A phenylalanine stood out from the N-terminal helix of the target, a DUF4440 domain-containing protein, with a row of histidines further along the helix and a strand running beside it. The starting nanobody laid its framework, CDR2 and CDR3 against the helix, while CDR3 also paired with the backbone of the strand.

Target sequence: MLDNTLFHAAHSIHHVHVLIQEVFTRPAAETQATLEALMAVFADDFSMVGTAGNVFDRQQVEQLFHRAAGARPGLEIVVGDVRVVWQAGENVAVRYKETHRLPGGEQARWSLAILECSDRGVMWRCLHETATAQ

Starting binder: QVQLVESGGGLVQAGGSLRLSCAASGSISSFNGVGWYRQAPGKQRELVAVIAKNGRTKYADSVEGRSTISSDNAKNTVYLQLSSLKPEDTAVYYCNALRISEDGGRRVDMYWGQGTQVTVSS

The predicted pose of the binder on its target:
């Protein structure tokens, strides 16, 4: 049987980062629909740890994206080195490298996402980001 | 280096049919699966159909019974046949391929084409 979980997870990781890139790069007045689509992927109890070690709940993440709207024109976000590090049924943990490119340089992080992949869609439950040493 | 190139899109009347093609630059049998996604204006990209390396297929509910995905390994091409088209099928259709390898765990490599527009008029 084809394992749709891996297709759904990989698509969600890619698509979410396209949406995040749009939030950072589009004029803030034009980002509302993108923000709604982005926030729809996060579970009600979603949490994340950012590269500075701060913990954010879903509401705080939404506030972060509102503040980020239009803040980094020209940003390119590249997702690579995607690995499934754990899977149990429709639940997967995926580690990937997330590189942020601007004309002045790059910053990268390793991201670990916990995803619930149902027929209704992919729900992001947890995200943990660790900055790379460069 | 993997390249996926979609073709076969266009304008079609409701009730009509189209066959979309996804040509791969390398051996299509090297992928664990090849799928078709679509994105309508203002909506998220959604799965339409997938075909696995072993030939098994799966379809989104919205196109079940009106679509067929198939592969021709000799031509390195995956096809999506759409019939009984509706205006709500209007979207950019993207080919996607997934390769899983045993490089330090289950490494997942994902490739996308540039997309082909399908427009269904009423």

All structures and binding changes described here were computed predictions, not observations. Residues are numbered sequentially along each chain, not by an antibody scheme. Every swap was made in the baseline, the best binder up to that point.

## Arg106→Phe

Carrying Arg106→Phe, the binder was predicted to be greatly impaired relative to the starting baseline. The CDR3 arginine had made a backbone hydrogen bond with target Val84 and also bonded to target Gln87. The variant could not be placed reliably, so no contacts explained the loss.

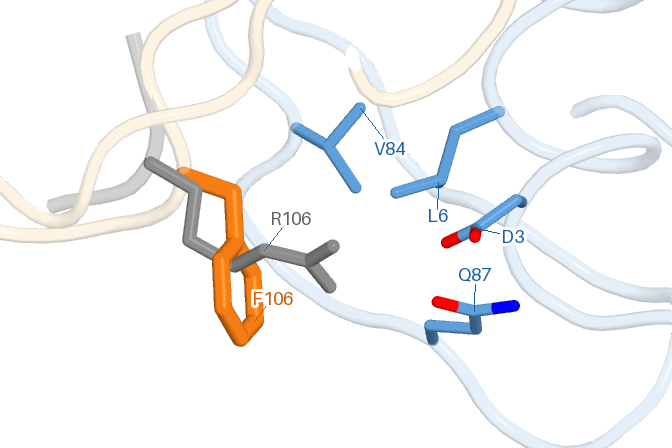
Arg106→Phe (old side chain gray, new orange) with target Asp3, Leu6, Val84 and Gln87 (blue). Each close-up shows one of several predicted models, with close polar atoms joined by dashes; a bond that most other predictions lack is treated as absent in the text.

## Ala52→Phe

Introduced into CDR2, Ala52→Phe was a large improvement in predicted binding and entered the baseline. Alanine had touched only target Leu2, whereas the ring lay against target Asp3, Asn4 and Phe7. Binder Tyr37 also reached Phe7. The larger side chain probably covered helix surface that a methyl group had left exposed.

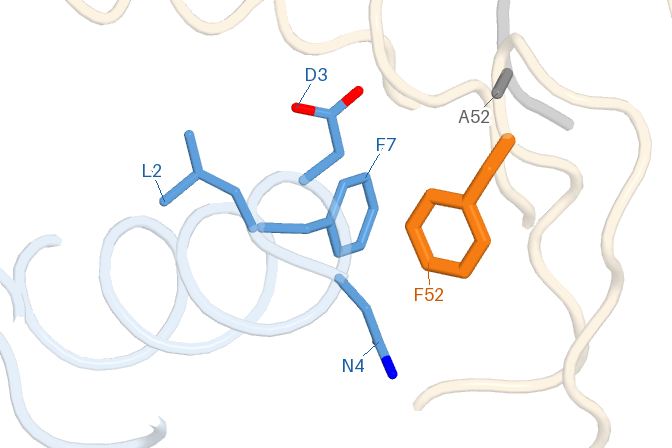
Ala52→Phe with target Leu2, Asp3, Asn4 and Phe7.

## Gly33→Ala

The Gly33→Ala variant was modelled as a stronger binder than the baseline and replaced it. This CDR1 glycine had only grazed target Phe7. Alanine rested on the ring, as did binder Leu47, suggesting that one methyl group had closed a small gap.

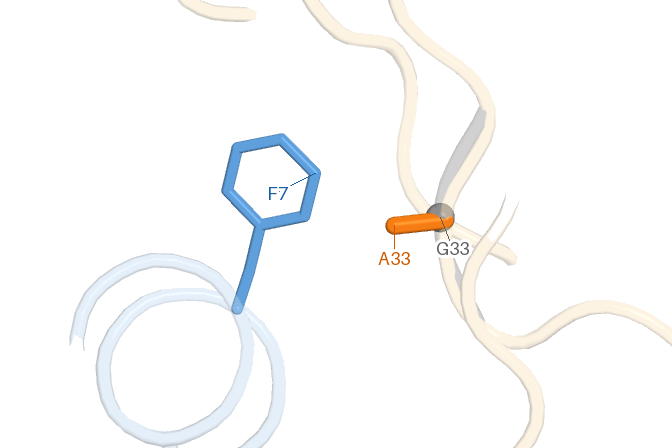
Gly33→Ala beside target Phe7.

## Arg106→Leu

Following Arg106→Leu, predicted binding was essentially unaltered, and the baseline stood. Leucine retained the packing and backbone bond with target Val84 but gave up target Leu6 and Gln87. Arginine's charge and its bond to Gln87 thus appeared dispensable, and the earlier trouble with phenylalanine may have come from the ring's shape.

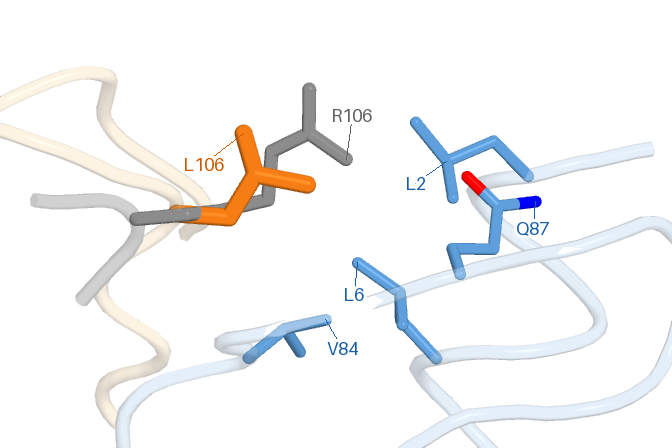
Arg106→Leu with target Leu2, Leu6, Val84 and Gln87.

## Met110→Val

With Met110→Val in CDR3, the binder was severely impaired in computed binding. Methionine had spanned target Ala10, His11 and His14, of which valine kept only His14. Binder Tyr37 and Asn96 also lost their hydrogen bonds to His11. A short, branched chain seemed unable to cover this stretch of helix.

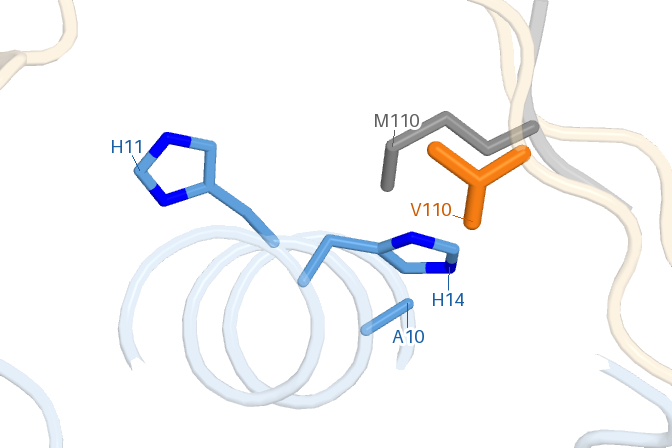
Met110→Val with target Ala10, His11 and His14.

## Ser101→Thr/Arg106→Leu/Val108→Leu

Introduced together in CDR3, Ser101→Thr/Arg106→Leu/Val108→Leu improved predicted binding and were carried forward. Binder Leu108 preserved valine's packing and backbone bond with target Val82 and added target Leu6, Ala10 and Val84, bridging helix and strand. Position 101 had no lasting contact before or after, and Leu106 still held Val84.

Since Arg106→Leu had been neutral alone, the nonpolar bridge was a plausible source of the gain, though it was never isolated. The gain came even as binder Phe52 left target Phe7 and the Tyr37 and Asn96 bonds to target His11 disappeared.

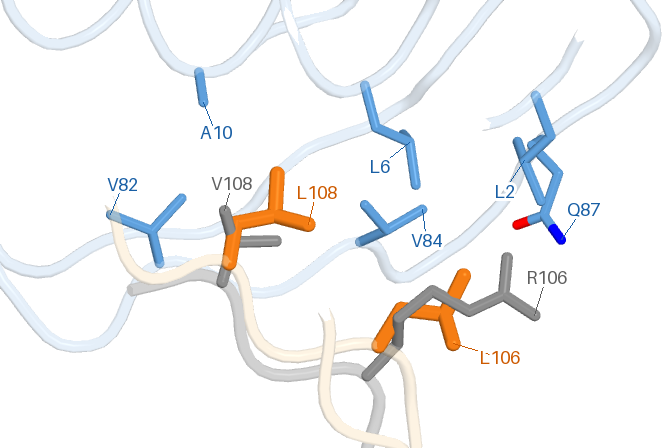
Arg106→Leu/Val108→Leu with target residues including Leu6, Ala10, Val82 and Val84.

## Phe52→Trp/Leu98→Pro

The Phe52→Trp/Leu98→Pro variant was predicted to bind far more weakly than the baseline. Binder Phe52 had covered target Asp3 and Asn4, and Leu98 in CDR3 had covered target Leu6 and Phe7. No dependable bound structure emerged. Proline might have distorted the loop, or tryptophan crowded the helix.

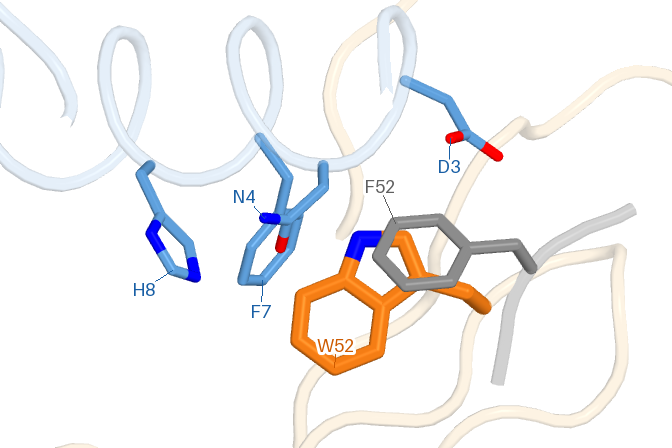
Phe52→Trp with target Asp3, Asn4, Phe7 and His8.

## Val50→Tyr/Asp103→Trp

Following Val50→Tyr/Asp103→Trp, modelled binding was sharply reduced. In CDR2, tyrosine kept valine's contact with target Phe7 and added hydrogen bonds to target Asn4 and His8, but binder Leu47 and Asn96 lost hold of Phe7. In CDR3, tryptophan kept a backbone bond to target Arg83 but forfeited the salt bridge. Either disturbance could have outweighed the new bonds.

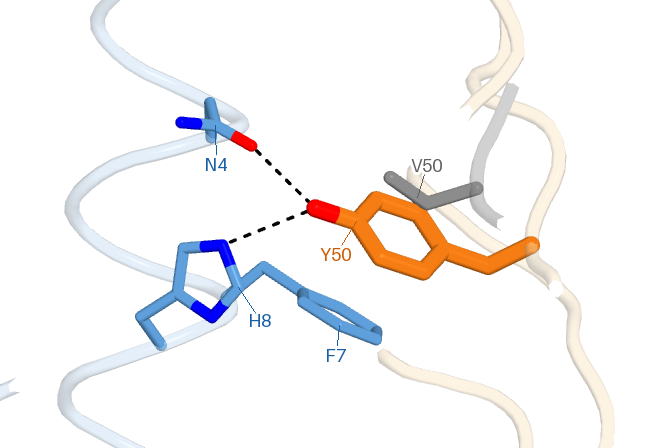
Val50→Tyr with target Asn4, Phe7 and His8.

## Met110→Lys

Carrying Met110→Lys, the binder fell far below the baseline in predicted binding. Methionine had lain across target Phe7, Ala10 and His11, while lysine merely brushed target His14 and Val78. Together with the valine result, this suggested a need for both reach and nonpolar character, a charged tip being costly to bury.

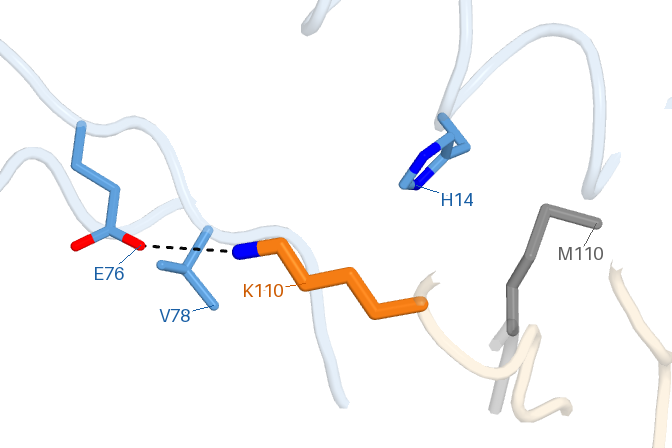
Met110→Lys with target His14, Glu76 and Val78, the old binder superimposed on the new pose.

## Phe52→Tyr/Ile100→Arg/Asp103→Phe

In this binder, Phe52→Tyr/Ile100→Arg/Asp103→Phe was a major setback for computed binding. Tyrosine added contact with target Met1 and a hydrogen bond to target Asn4. In CDR3, position 100 traded packing on target Leu6 for a salt bridge to target Asp3, and position 103 lost its bonds to target Arg83. The new polar links apparently did not repay the losses, though no single swap could be blamed.

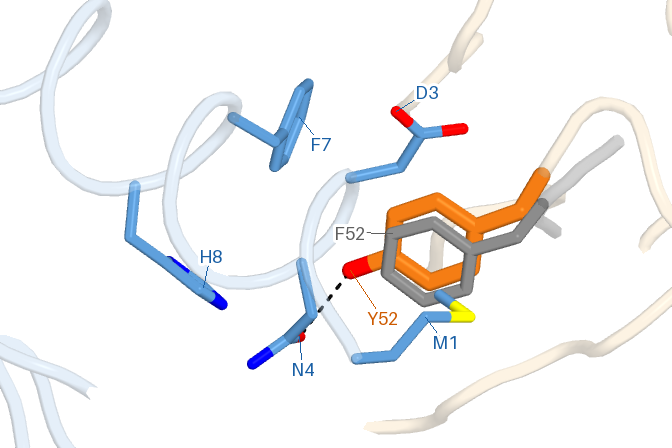
Phe52→Tyr with target Met1, Asp3, Asn4, Phe7 and His8.

## Gly35→Lys/Phe52→Ala

Set against the baseline, the Gly35→Lys/Phe52→Ala variant was a much weaker binder in the prediction. Lysine in CDR1 pressed on target Phe7, which glycine had scarcely met, and binder Tyr37, Leu47 and Val50 all lost that ring. Alanine surrendered target Asp3 and Asn4. Both crowding and lost coverage may have contributed.

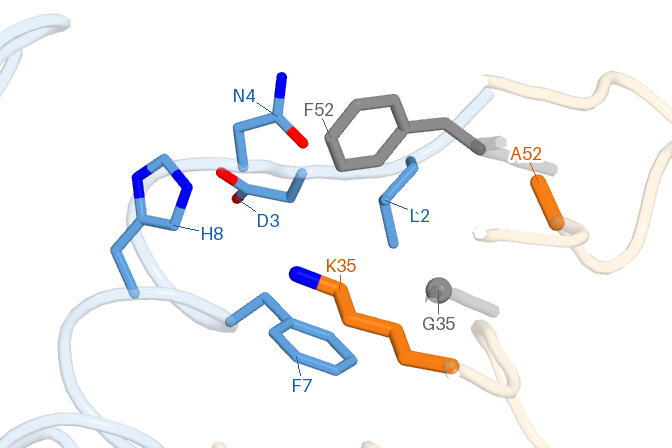
Gly35→Lys/Phe52→Ala with target Leu2, Asp3, Asn4, Phe7 and His8.

## Asp103→Glu

After Asp103→Glu, computed binding was about the same, and the swap was not retained. Glutamate kept the backbone hydrogen bond to target Arg83 without the salt bridge. That ion pair therefore seemed to contribute little, as is common where water competes for charges.

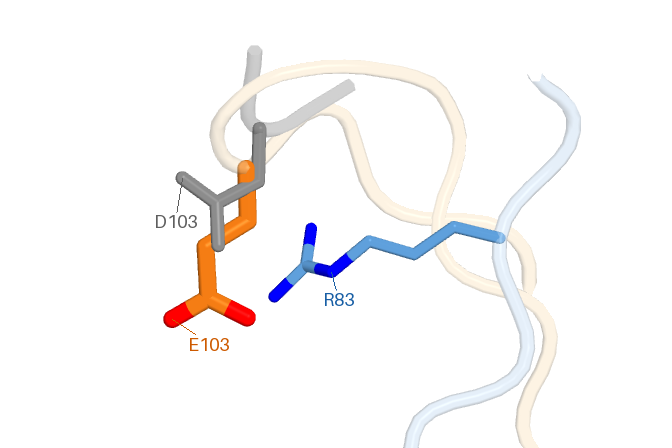
Asp103→Glu beside target Arg83.

## Phe52→Ala/Leu108→Ile

Bearing Phe52→Ala/Leu108→Ile, the binder was predicted to be heavily impaired. Alanine exchanged target Asp3 and Asn4 for Leu2. Isoleucine held target Ala10 and Val82 but missed Leu6 and Val84, perhaps because it branches closer to the backbone than leucine. Its cost could not be separated from that of removing the ring.

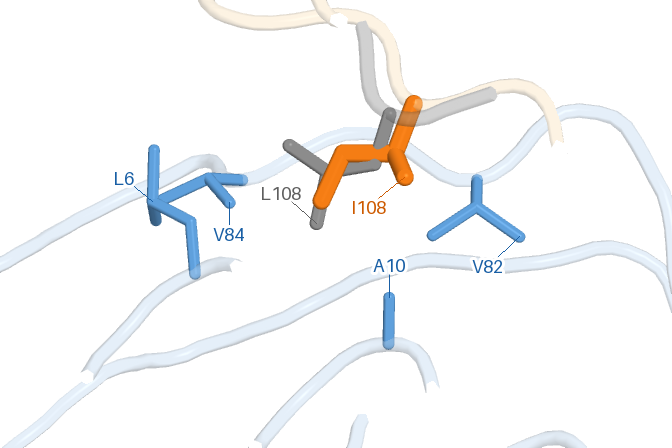
Leu108→Ile with target Leu6, Ala10, Val82 and Val84.

## Gly35→Leu

Introduced alone, Gly35→Leu was a large setback for modelled binding. Leucine reached target Phe7, but binder Tyr37 lost that ring and binder Phe52 came away from target Asp3 and Asn4. As with lysine, a new contact coincided with the loss of established ones, implying that glycine left room the target's ring needed.

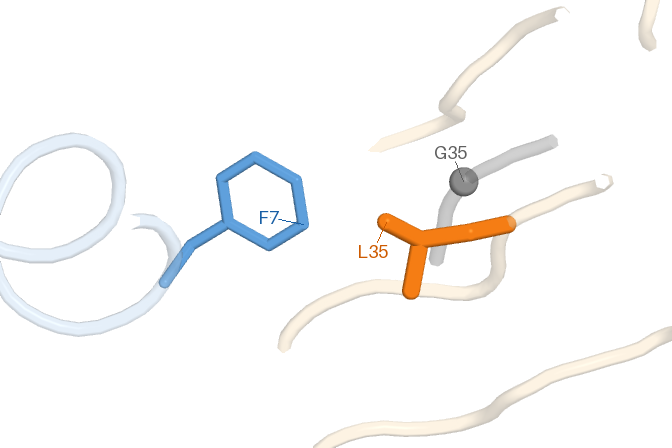
Gly35→Leu beside target Phe7.

## Phe52→Met/Leu98→Trp

The Phe52→Met/Leu98→Trp variant was computed to be a far weaker binder than the baseline. The original pair had covered target Asp3, Asn4, Leu6 and Phe7, but the new complex was too uncertain for contacts to be read. Tryptophan may have been too bulky, or methionine a poor substitute for a flat ring.

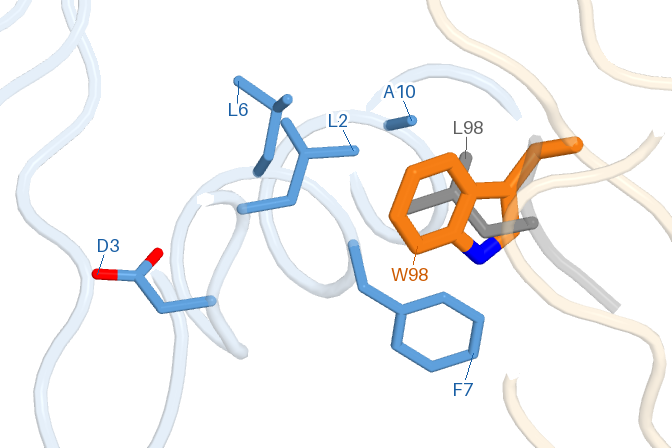
Leu98→Trp with target Leu2, Asp3, Leu6, Phe7 and Ala10.

## Arg56→Leu/Gly105→Leu

Following Arg56→Leu/Gly105→Leu, predicted binding was enhanced, and both swaps joined the baseline. In CDR2, leucine lay on target Met1 as arginine had. In CDR3, where glycine had hardly reached target Val84, leucine settled against target Arg83 and Val85. Binder Asn32 also gained a hydrogen bond to target Asp3, and binder Phe52 reached Met1. Wider coverage of the strand was a likely contributor, although neither swap was tested alone.

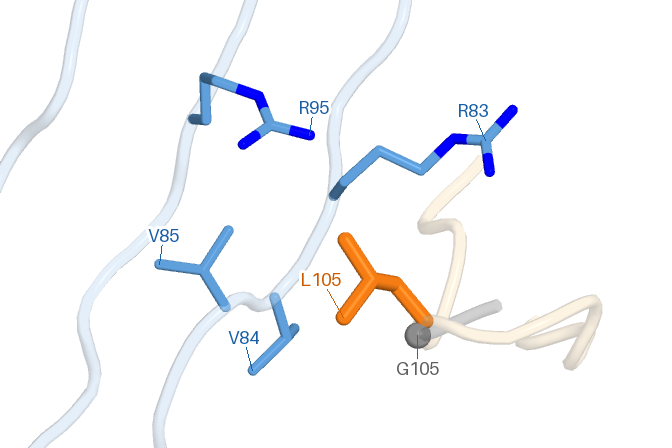
Gly105→Leu with target Arg83, Val84, Val85 and Arg95.

## Leu56→Phe

Carrying Leu56→Phe, the binder was roughly unchanged in predicted binding, so leucine stayed. Both side chains rested on target Met1, while binder Lys58 lost contact with target Asn4. The ring seemed to find nothing more to cover at this end of the target.

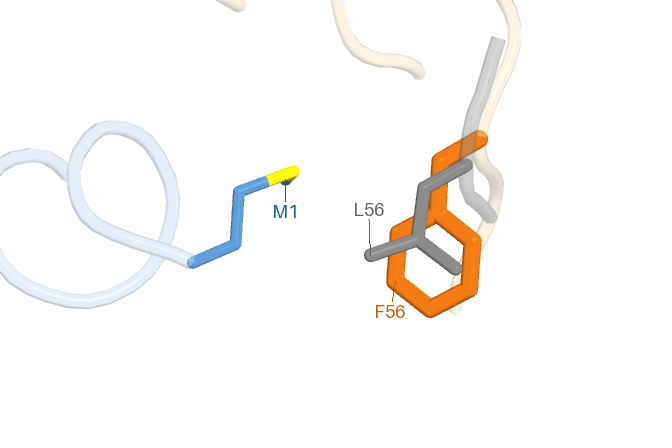
Leu56→Phe beside target Met1.

## Lys58→Arg

Introduced into CDR2, Lys58→Arg was close to neutral for computed binding and was not kept. Arginine preserved the salt bridge to target Asp119 but not lysine's packing against that residue and target Asn4. Either positive side chain appeared to serve.

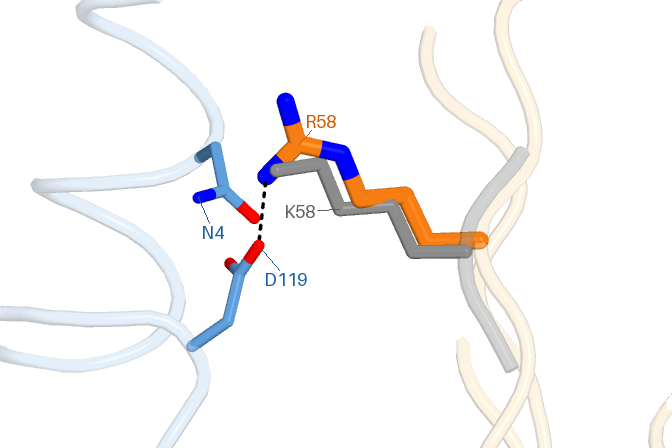
Lys58→Arg with target Asn4 and Asp119.

## What the predictions favored

The best design carried Gly33→Ala/Ala52→Phe/Arg56→Leu/Ser101→Thr/Gly105→Leu/Arg106→Leu/Val108→Leu. It was predicted to bind far better than the starting nanobody, through a confidently modelled interface.

Final binder: QVQLVESGGGLVQAGGSLRLSCAASGSISSFNAVGWYRQAPGKQRELVAVIFKNGLTKYADSVEGRSTISSDNAKNTVYLQLSSLKPEDTAVYYCNALRITEDGLLRLDMYWGQGTQVTVSS

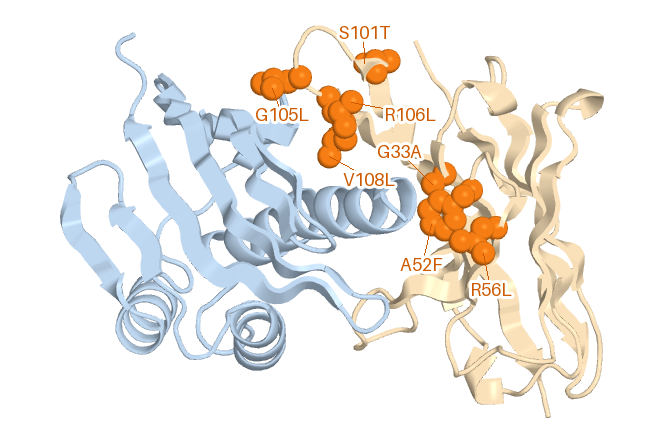
The final complex, with the target pale blue, the binder pale orange and the side chains that differ from the start as orange spheres.

The predictions favored a snug, mostly nonpolar enclosure for target Phe7, built from binder Ala33, Tyr37, Leu47, Val50, Asn96, Leu98 and Met110, with glycine leaving room at 35. They preferred phenylalanine at binder position 52 over the start of the helix, and a long, uncharged methionine at 110 along target Ala10, His11 and His14.

Along the strand, they favored backbone pairing from binder positions 106 and 108 to target Val84 and Val82. The best design added leucine packing at 105 and 108, each gained in company with other swaps. Binder positions 56, 58, 103 and 106 allowed some latitude.

The predictions disfavored bulk at binder position 35, valine or lysine at 110, and phenylalanine at 106, as well as every combination that replaced Phe52 or Leu98. Added hydrogen bonds and salt bridges did not rescue variants that also gave up packing around target Leu6 or Phe7.